The target was a cupin domain-containing protein from Myxococcota, possibly a single domain of the full protein: MPDQIDDIVALSPDVHSVLFENAAIRVLKVAVKPGAKVPMHTNPENINYVLKPGTLRLINPDQSFVDVSVSEGQVIPAPVGKHAVENVGETEVQTICIELKA

The starting design was a minibinder of 92 residues: EVEIEIDVEEIIKEAKKLLPQMKDFLKDLPPSEQIILYQLIFMLLFFRALRRNGEDFDPEFYGFRFPRDIDDGDFEGFFRFMPNTFRRKRRQ

In silico complex, binder last:
């Protein structure tokens, strides 16, 4: 069975706010304060554009992780995937995220 | 060598169908931010097309940066550049 797509806005409303939504896509403003955590979730196909840089820990279901430094202007496409996210840096990371619904 | 062909014209058509539905949202943004969103939508659709053809994301793609000075509406120009940048060849 493929993983169910989660509604990350419902799971983590302090981090994600909706800028636009229709039947095909959703555009989010993402703001991850230092130390903030986004719980384990399955994302739809998406792309992020980095507005404010920082260091995020991407945590896999088996609890392994990778720390990723993101820079202003960086474009980060991602497939459907499951992870948790933690801001392990000292600055607030901000992105614009576009999710595909279908 | 086998090349994976992506129908860029179909992706452009899909994006042009979606973008009018976002018109009021896009119009409130500076032109440079509108262009970035256009590019993000095309890249999102492009990567979906790659995945539908059995391709994984290229690790080098995480370092891609959009030029901030692309003119409004130079959408097709950007997309013609993008296939050359991200095209992946398979060997047989």

The site was a largely hydrophobic surface of target strands, bordered by loops. The binder's first helix lay against target Leu19, Phe20, Ile25 and Val27. Its second helix crossed target Ile47, Tyr49, Ile98 and Leu100 and reached the acidic Glu45. A short third helix and the following loop ran beside the target segment from Glu72 to Pro77.

All structures and effects on binding described here were computed, and are presumably reasonable estimates rather than measurements. Each step made one or two substitutions in the binder and was compared with the baseline, the best design up to that point.

The first step, p.Phe25Ile, was computed to be strongly unfavorable. Binder Phe25, in the first helix, had rested on target Leu19, Phe20 and Val27, and with isoleucine there the complex could not be modelled reliably. Isoleucine is hydrophobic too, but it is shorter and lacks the flat face of a ring, so it probably covered this patch poorly.

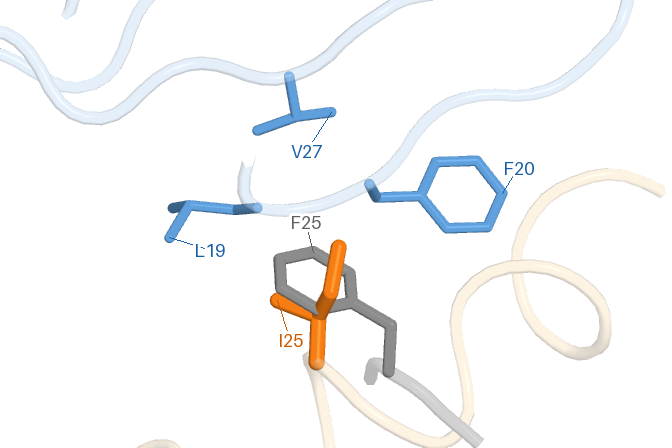
The p.Phe25Ile substitution beside target Leu19, Phe20 and Val27, with the old side chain in gray, the new one in orange and target residues in blue. Dashes in these pictures mark polar contacts in a single prediction; the text goes by what most predictions agree on, which may be fewer bonds.

The second step combined p.Leu40Ile with p.Phe64Asn and ranked far worse. Binder Leu40, in the second helix, had sat among target Ile47, Tyr49, Val75 and Ile98, while the backbone of binder Phe64 had hydrogen-bonded to that of target Val75. No dependable binding arrangement emerged for the variant. Either the altered branching at position 40 or the small polar residue in the loop could have been responsible.

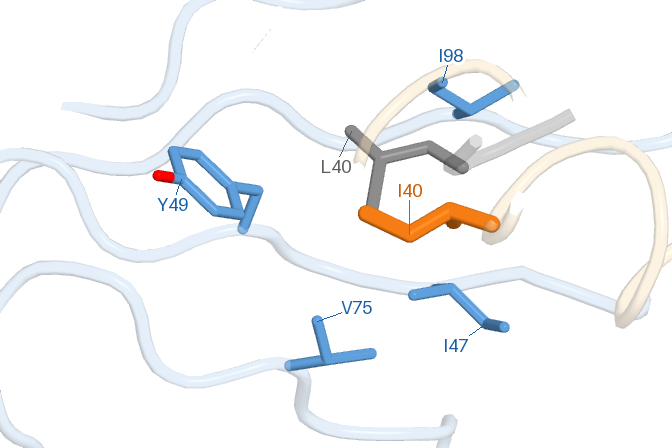
The p.Leu40Ile substitution among target Ile47, Tyr49, Val75 and Ile98.

Next, p.Met22Ile with p.Arg65Ser was predicted to be harmful. Binder Met22 had touched target Phe20 and Ile25, whereas isoleucine reached only Phe20, and nearby binder Phe25 lost target Val27. In the loop, Arg65 had donated a hydrogen bond to the backbone of target Glu72, but serine made no lasting contact. Both replacements shortened a long, flexible side chain, and their separate costs could not be told apart.

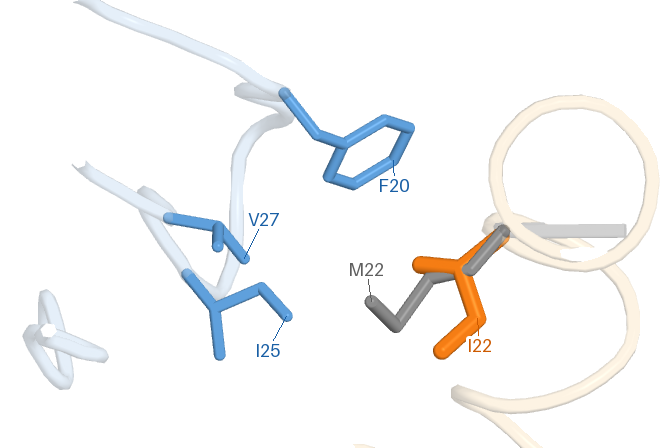
The p.Met22Ile substitution near target Phe20, Ile25 and Val27.

The substitution p.Phe57Tyr was predicted to be harmless, ranking about level with the baseline, and was not kept. Binder Phe57, in the loop after the second helix, had leaned on target Pro77, while tyrosine had no consistent partner on the target. That contact therefore seemed to contribute little.

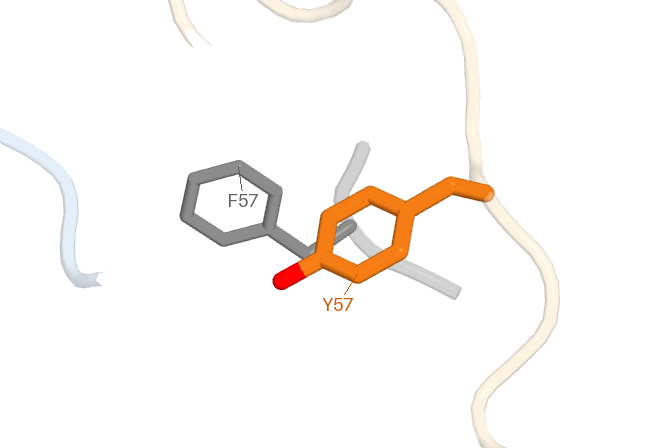
The p.Phe57Tyr substitution, with the old binder superimposed on the new pose and no target residue near enough to be drawn.

Together, p.Phe25Val and p.Leu44Thr ranked far worse. The binder's placement became uncertain, so no new contacts could be assigned. Valine removed the ring at position 25, as isoleucine had, and that alone might have been enough. Threonine also put a hydroxyl where binder Leu44, in the second helix, had nestled against target Asn46, Ile47, Ile98 and Leu100, but its own effect was not isolated.

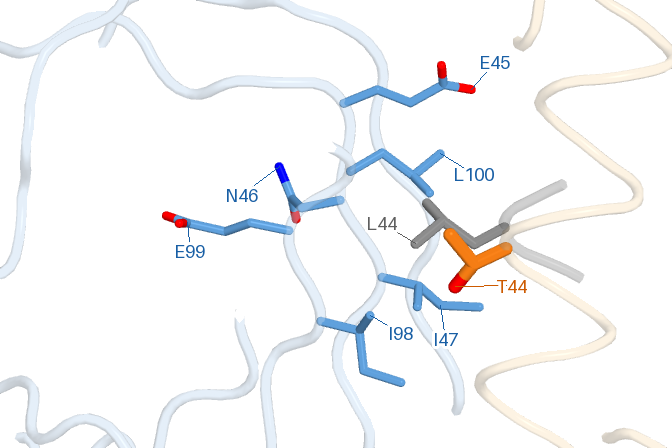
The p.Leu44Thr substitution beside target Glu45, Asn46, Ile47, Ile98, Glu99 and Leu100.

The pair p.Phe25Tyr and p.Phe64Leu was computed to be unfavorable, and again gave no trustworthy model of the complex. Tyrosine preserved the ring at position 25 but brought a hydroxyl, which is costly to bury without a partner, to the patch around target Phe20. Leucine could in principle have kept the backbone bond to target Val75, though it removed an aromatic ring from the loop. Neither could be blamed alone.

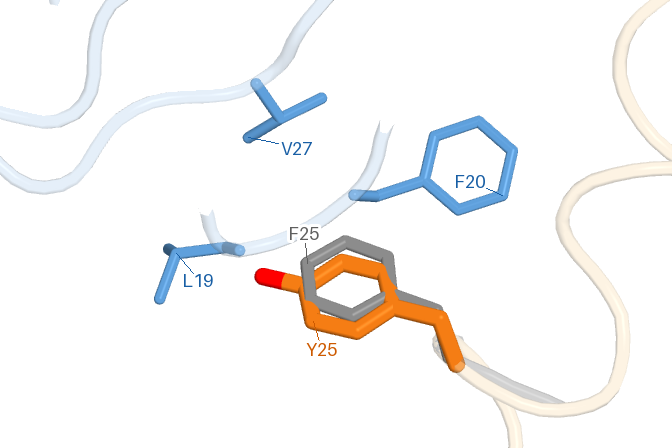
The p.Phe25Tyr substitution beside target Leu19, Phe20 and Val27.

The seventh step, p.Phe66Ile, ranked far better and became the baseline. Binder Phe66 had simply rested against target Val75. Isoleucine kept that contact, and its backbone now hydrogen-bonded to target Tyr49 and to the backbone of target Gly73. Its neighbors followed: binder Arg65 settled against target Gly73 and Gln74, and the backbone of binder Arg68 bonded to Tyr49. Side chains branched at the beta carbon favor an extended backbone, so isoleucine plausibly helped the loop lie along the target strand.

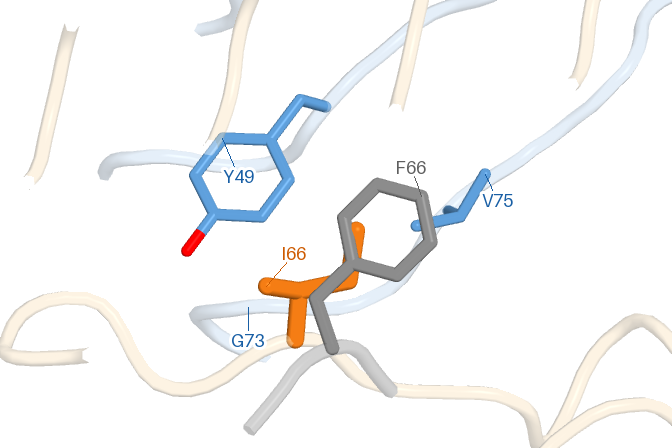
The p.Phe66Ile substitution with target Tyr49, Gly73 and Val75.

On this new baseline, p.Phe25His was predicted to be very harmful. Histidine retained target Phe20 but lost Leu19 and Val27. Contacts shifted elsewhere as well: binder Gln21, Leu26 and Leu37 found new partners, while binder Met22 left target Ile25, Phe61 left target Pro77, and Tyr62 lost its backbone bond to target Gln74. A smaller, polar ring apparently could not anchor the first helix as phenylalanine had.

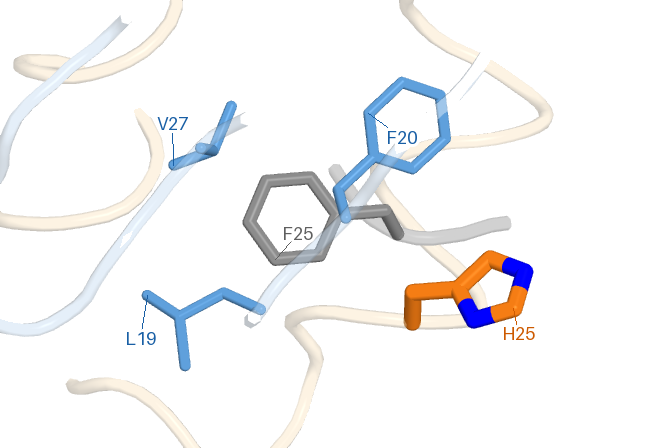
The p.Phe25His substitution beside target Leu19, Phe20 and Val27.

The substitution p.Leu40Val ranked worse. Valine still met target Ile47, Tyr49 and Ile98 but no longer reached Val75. Binder Arg51 gained target Val80, while the contacts of binder Leu37 with Ile98, Phe61 with Pro77 and Arg68 with Tyr49 disappeared. The central hydrophobic patch seemed to need the full reach of leucine.

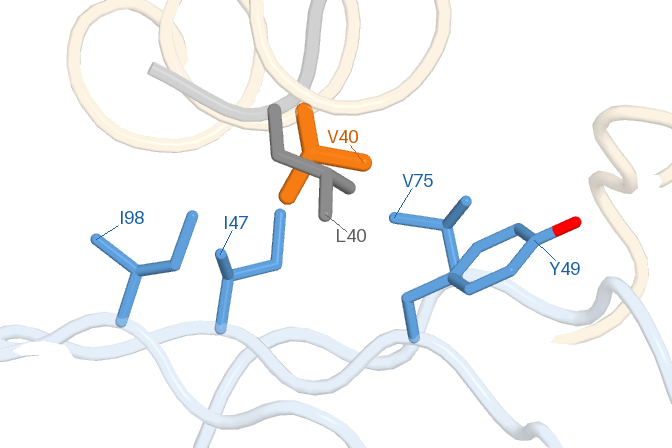
The p.Leu40Val substitution among target Ile47, Tyr49, Val75 and Ile98.

One helical turn along, p.Leu44Val was computed to be roughly neutral and was not adopted. Valine held on to target Asn46, Ile47 and Leu100 and gave up Glu45 and Ile98. Binder Leu37 again lost Ile98, and binder Arg68 its bond to Tyr49, so those contacts appeared dispensable. The same shortening that had been costly at position 40 was tolerated here.

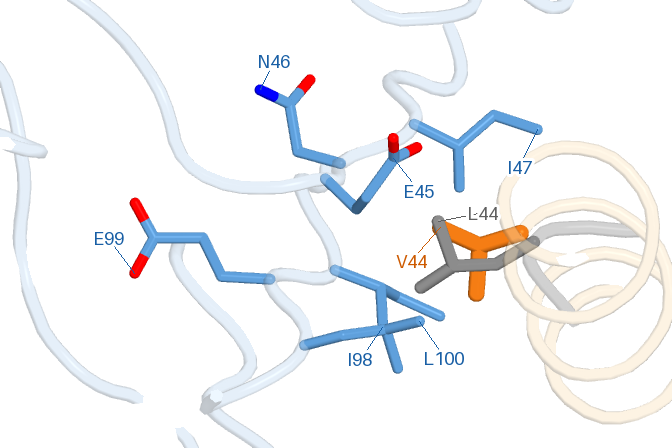
The p.Leu44Val substitution beside target Glu45, Asn46, Ile47, Ile98, Glu99 and Leu100.

In the eleventh step, p.Arg48Trp was computed to be highly unfavorable. Binder Arg48, further along the second helix, had lain against target Glu45 and Leu100 and hydrogen-bonded to the backbone of the terminal Ala102. With tryptophan, the prediction settled on no reliable complex. A bulky, rigid, uncharged ring was probably a poor substitute for a flexible cation at this acidic edge.

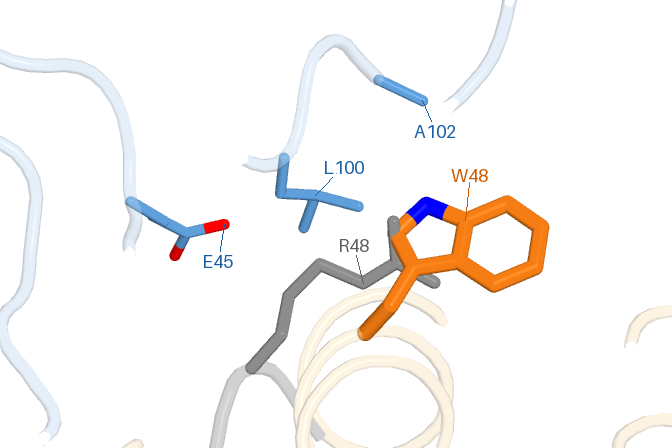
The p.Arg48Trp substitution near target Glu45, Leu100 and Ala102.

The substitution p.Ile66Leu ranked far worse. Leucine still touched target Val75, but the backbone hydrogen bonds to target Tyr49 and Gly73 vanished. Binder Arg65 also lost Gln74, Arg68 lost Tyr49 and Phe61 lost Pro77. Leucine has the same composition as isoleucine but, like the original phenylalanine, is unbranched at the beta carbon. This supported the inference that shape, more than hydrophobicity, mattered here.

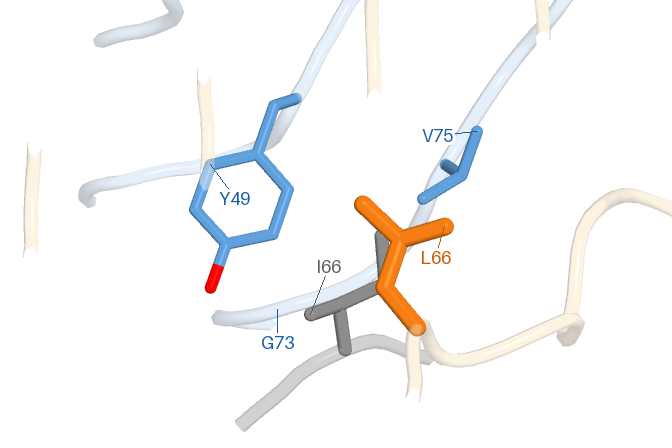
The p.Ile66Leu substitution with target Tyr49, Gly73 and Val75.

The combination of p.Gln21Glu and p.Phe64Tyr was predicted to be helpful, and both were carried into the baseline. In the first helix, glutamate kept the hydrogen bond that glutamine had made to target Asn22, and its charge may have made it a better acceptor. Tyr64 stayed against target Val75 but lacked the earlier backbone bond. Binder Ile41 gained target Ile25 and Ile66 packed against Tyr49, while binder Leu37, Met43 and Arg68 each gave up an interaction. These mixed changes did not clearly explain the gain, and neither substitution was tested alone.

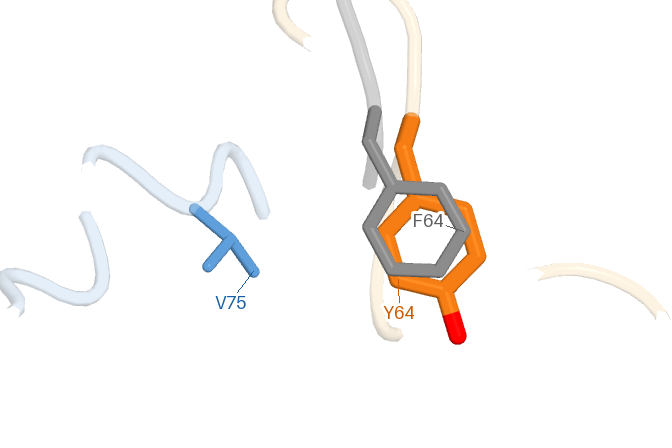
The p.Phe64Tyr substitution beside target Val75.

Introducing p.Phe47Tyr with p.Tyr62Met was computed to be unfavorable. The ring at binder position 47, in the second helix, moved from target Pro77 to Pro79. Binder Tyr62, in the third helix, had touched target Ile76 and bonded through its backbone to Gln74, but methionine kept neither contact, and adjacent Phe61 lost Val75 and Pro77. Binder Met43 and the backbone of Tyr64 regained target Val75, evidently without making up for the loosened third helix or the shifted ring.

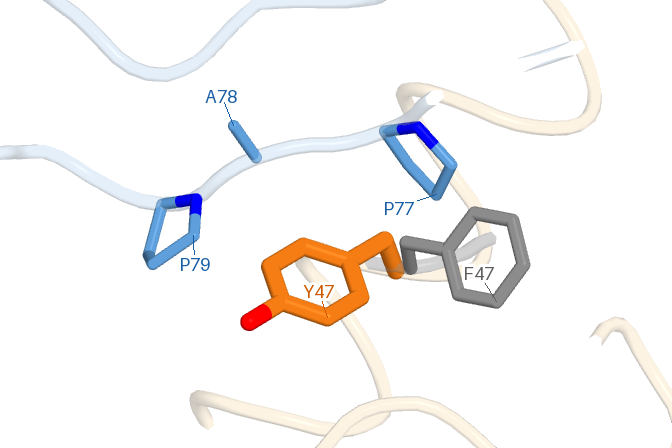
The p.Phe47Tyr substitution near target Pro77, Ala78 and Pro79.

On its own, p.Phe47Tyr also ranked worse. Tyrosine remained on target Pro77 and binder Met43 regained target Val75, so the contacts did not explain the decline. An added hydroxyl in nonpolar surroundings was one possible cause. The result also meant that the preceding setback could not be pinned on Met62.

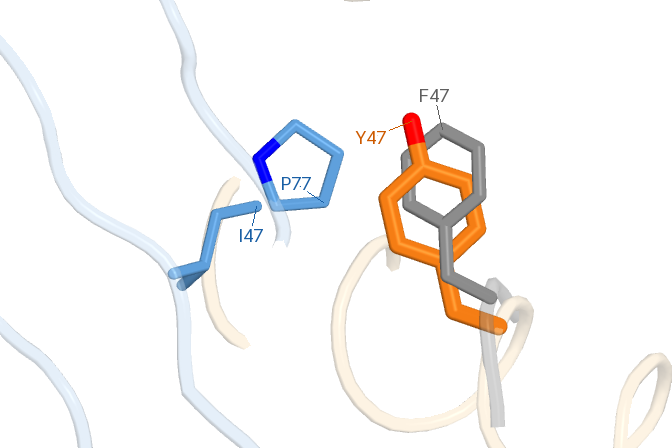
The p.Phe47Tyr substitution beside target Ile47 and Pro77.

The pairing of p.Phe25Trp with p.Gln39Ala was predicted to be severely harmful. Tryptophan covered target Leu19, Phe20 and Val27 and even added a hydrogen bond to the Leu19 backbone. Elsewhere, binder Met43 regained Val75, but Arg48 lost its bond to target Ala102 and Ile66 its packing on Tyr49. Position 39, in the second helix, had no stable target contact before or after. The larger ring may have nudged the binder out of position, although an indirect effect of alanine could not be excluded.

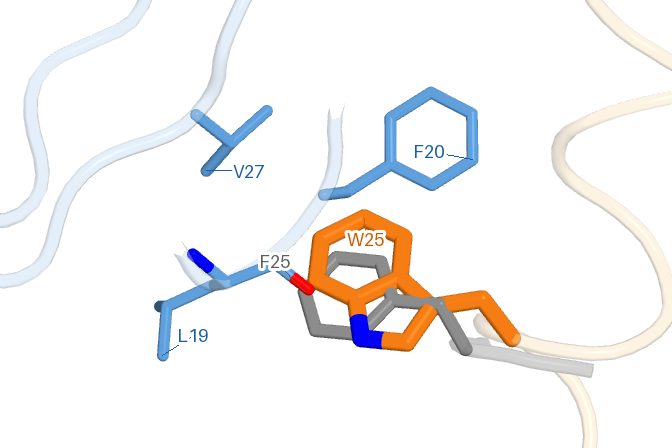
The p.Phe25Trp substitution beside target Leu19, Phe20 and Val27.

The best design overall carried p.Gln21Glu, p.Phe64Tyr and p.Phe66Ile. It ranked far better than the start, and its interface was predicted with confidence.

Its sequence was: EVEIEIDVEEIIKEAKKLLPEMKDFLKDLPPSEQIILYQLIFMLLFFRALRRNGEDFDPEFYGYRIPRDIDDGDFEGFFRFMPNTFRRKRRQ

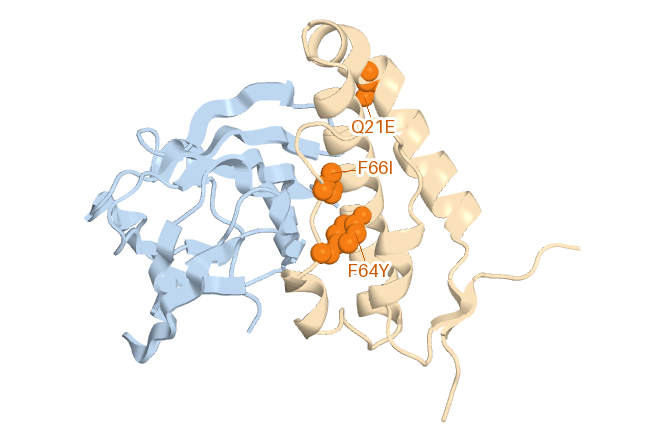
The whole final complex, with the target in pale blue, the binder in pale orange and the side chains that differ from the start as orange spheres.

For this target, the predictions favored hydrophobic side chains of closely matched shape. These were phenylalanine at binder position 25 over target Leu19, Phe20 and Val27, leucine at 40 among target Ile47, Tyr49, Val75 and Ile98, and phenylalanine at 47 on target Pro77. Isoleucine at 66 brought the largest computed gain, apparently by letting the loop backbone bond to target Gly73 and Tyr49. At the polar margins, the predictions favored arginine at 48 near target Glu45 and, as a pair, glutamate at 21 with tyrosine at 64. Met22, Tyr62 and Arg65 of the binder seemed worth keeping on weaker evidence, while position 44 accepted valine and position 57 tyrosine. The changes to avoid were smaller or more polar residues at 25 and probably larger ones too, a shorter side chain at 40, a hydroxyl at 47, a bulky ring at 48, and leucine or phenylalanine at 66.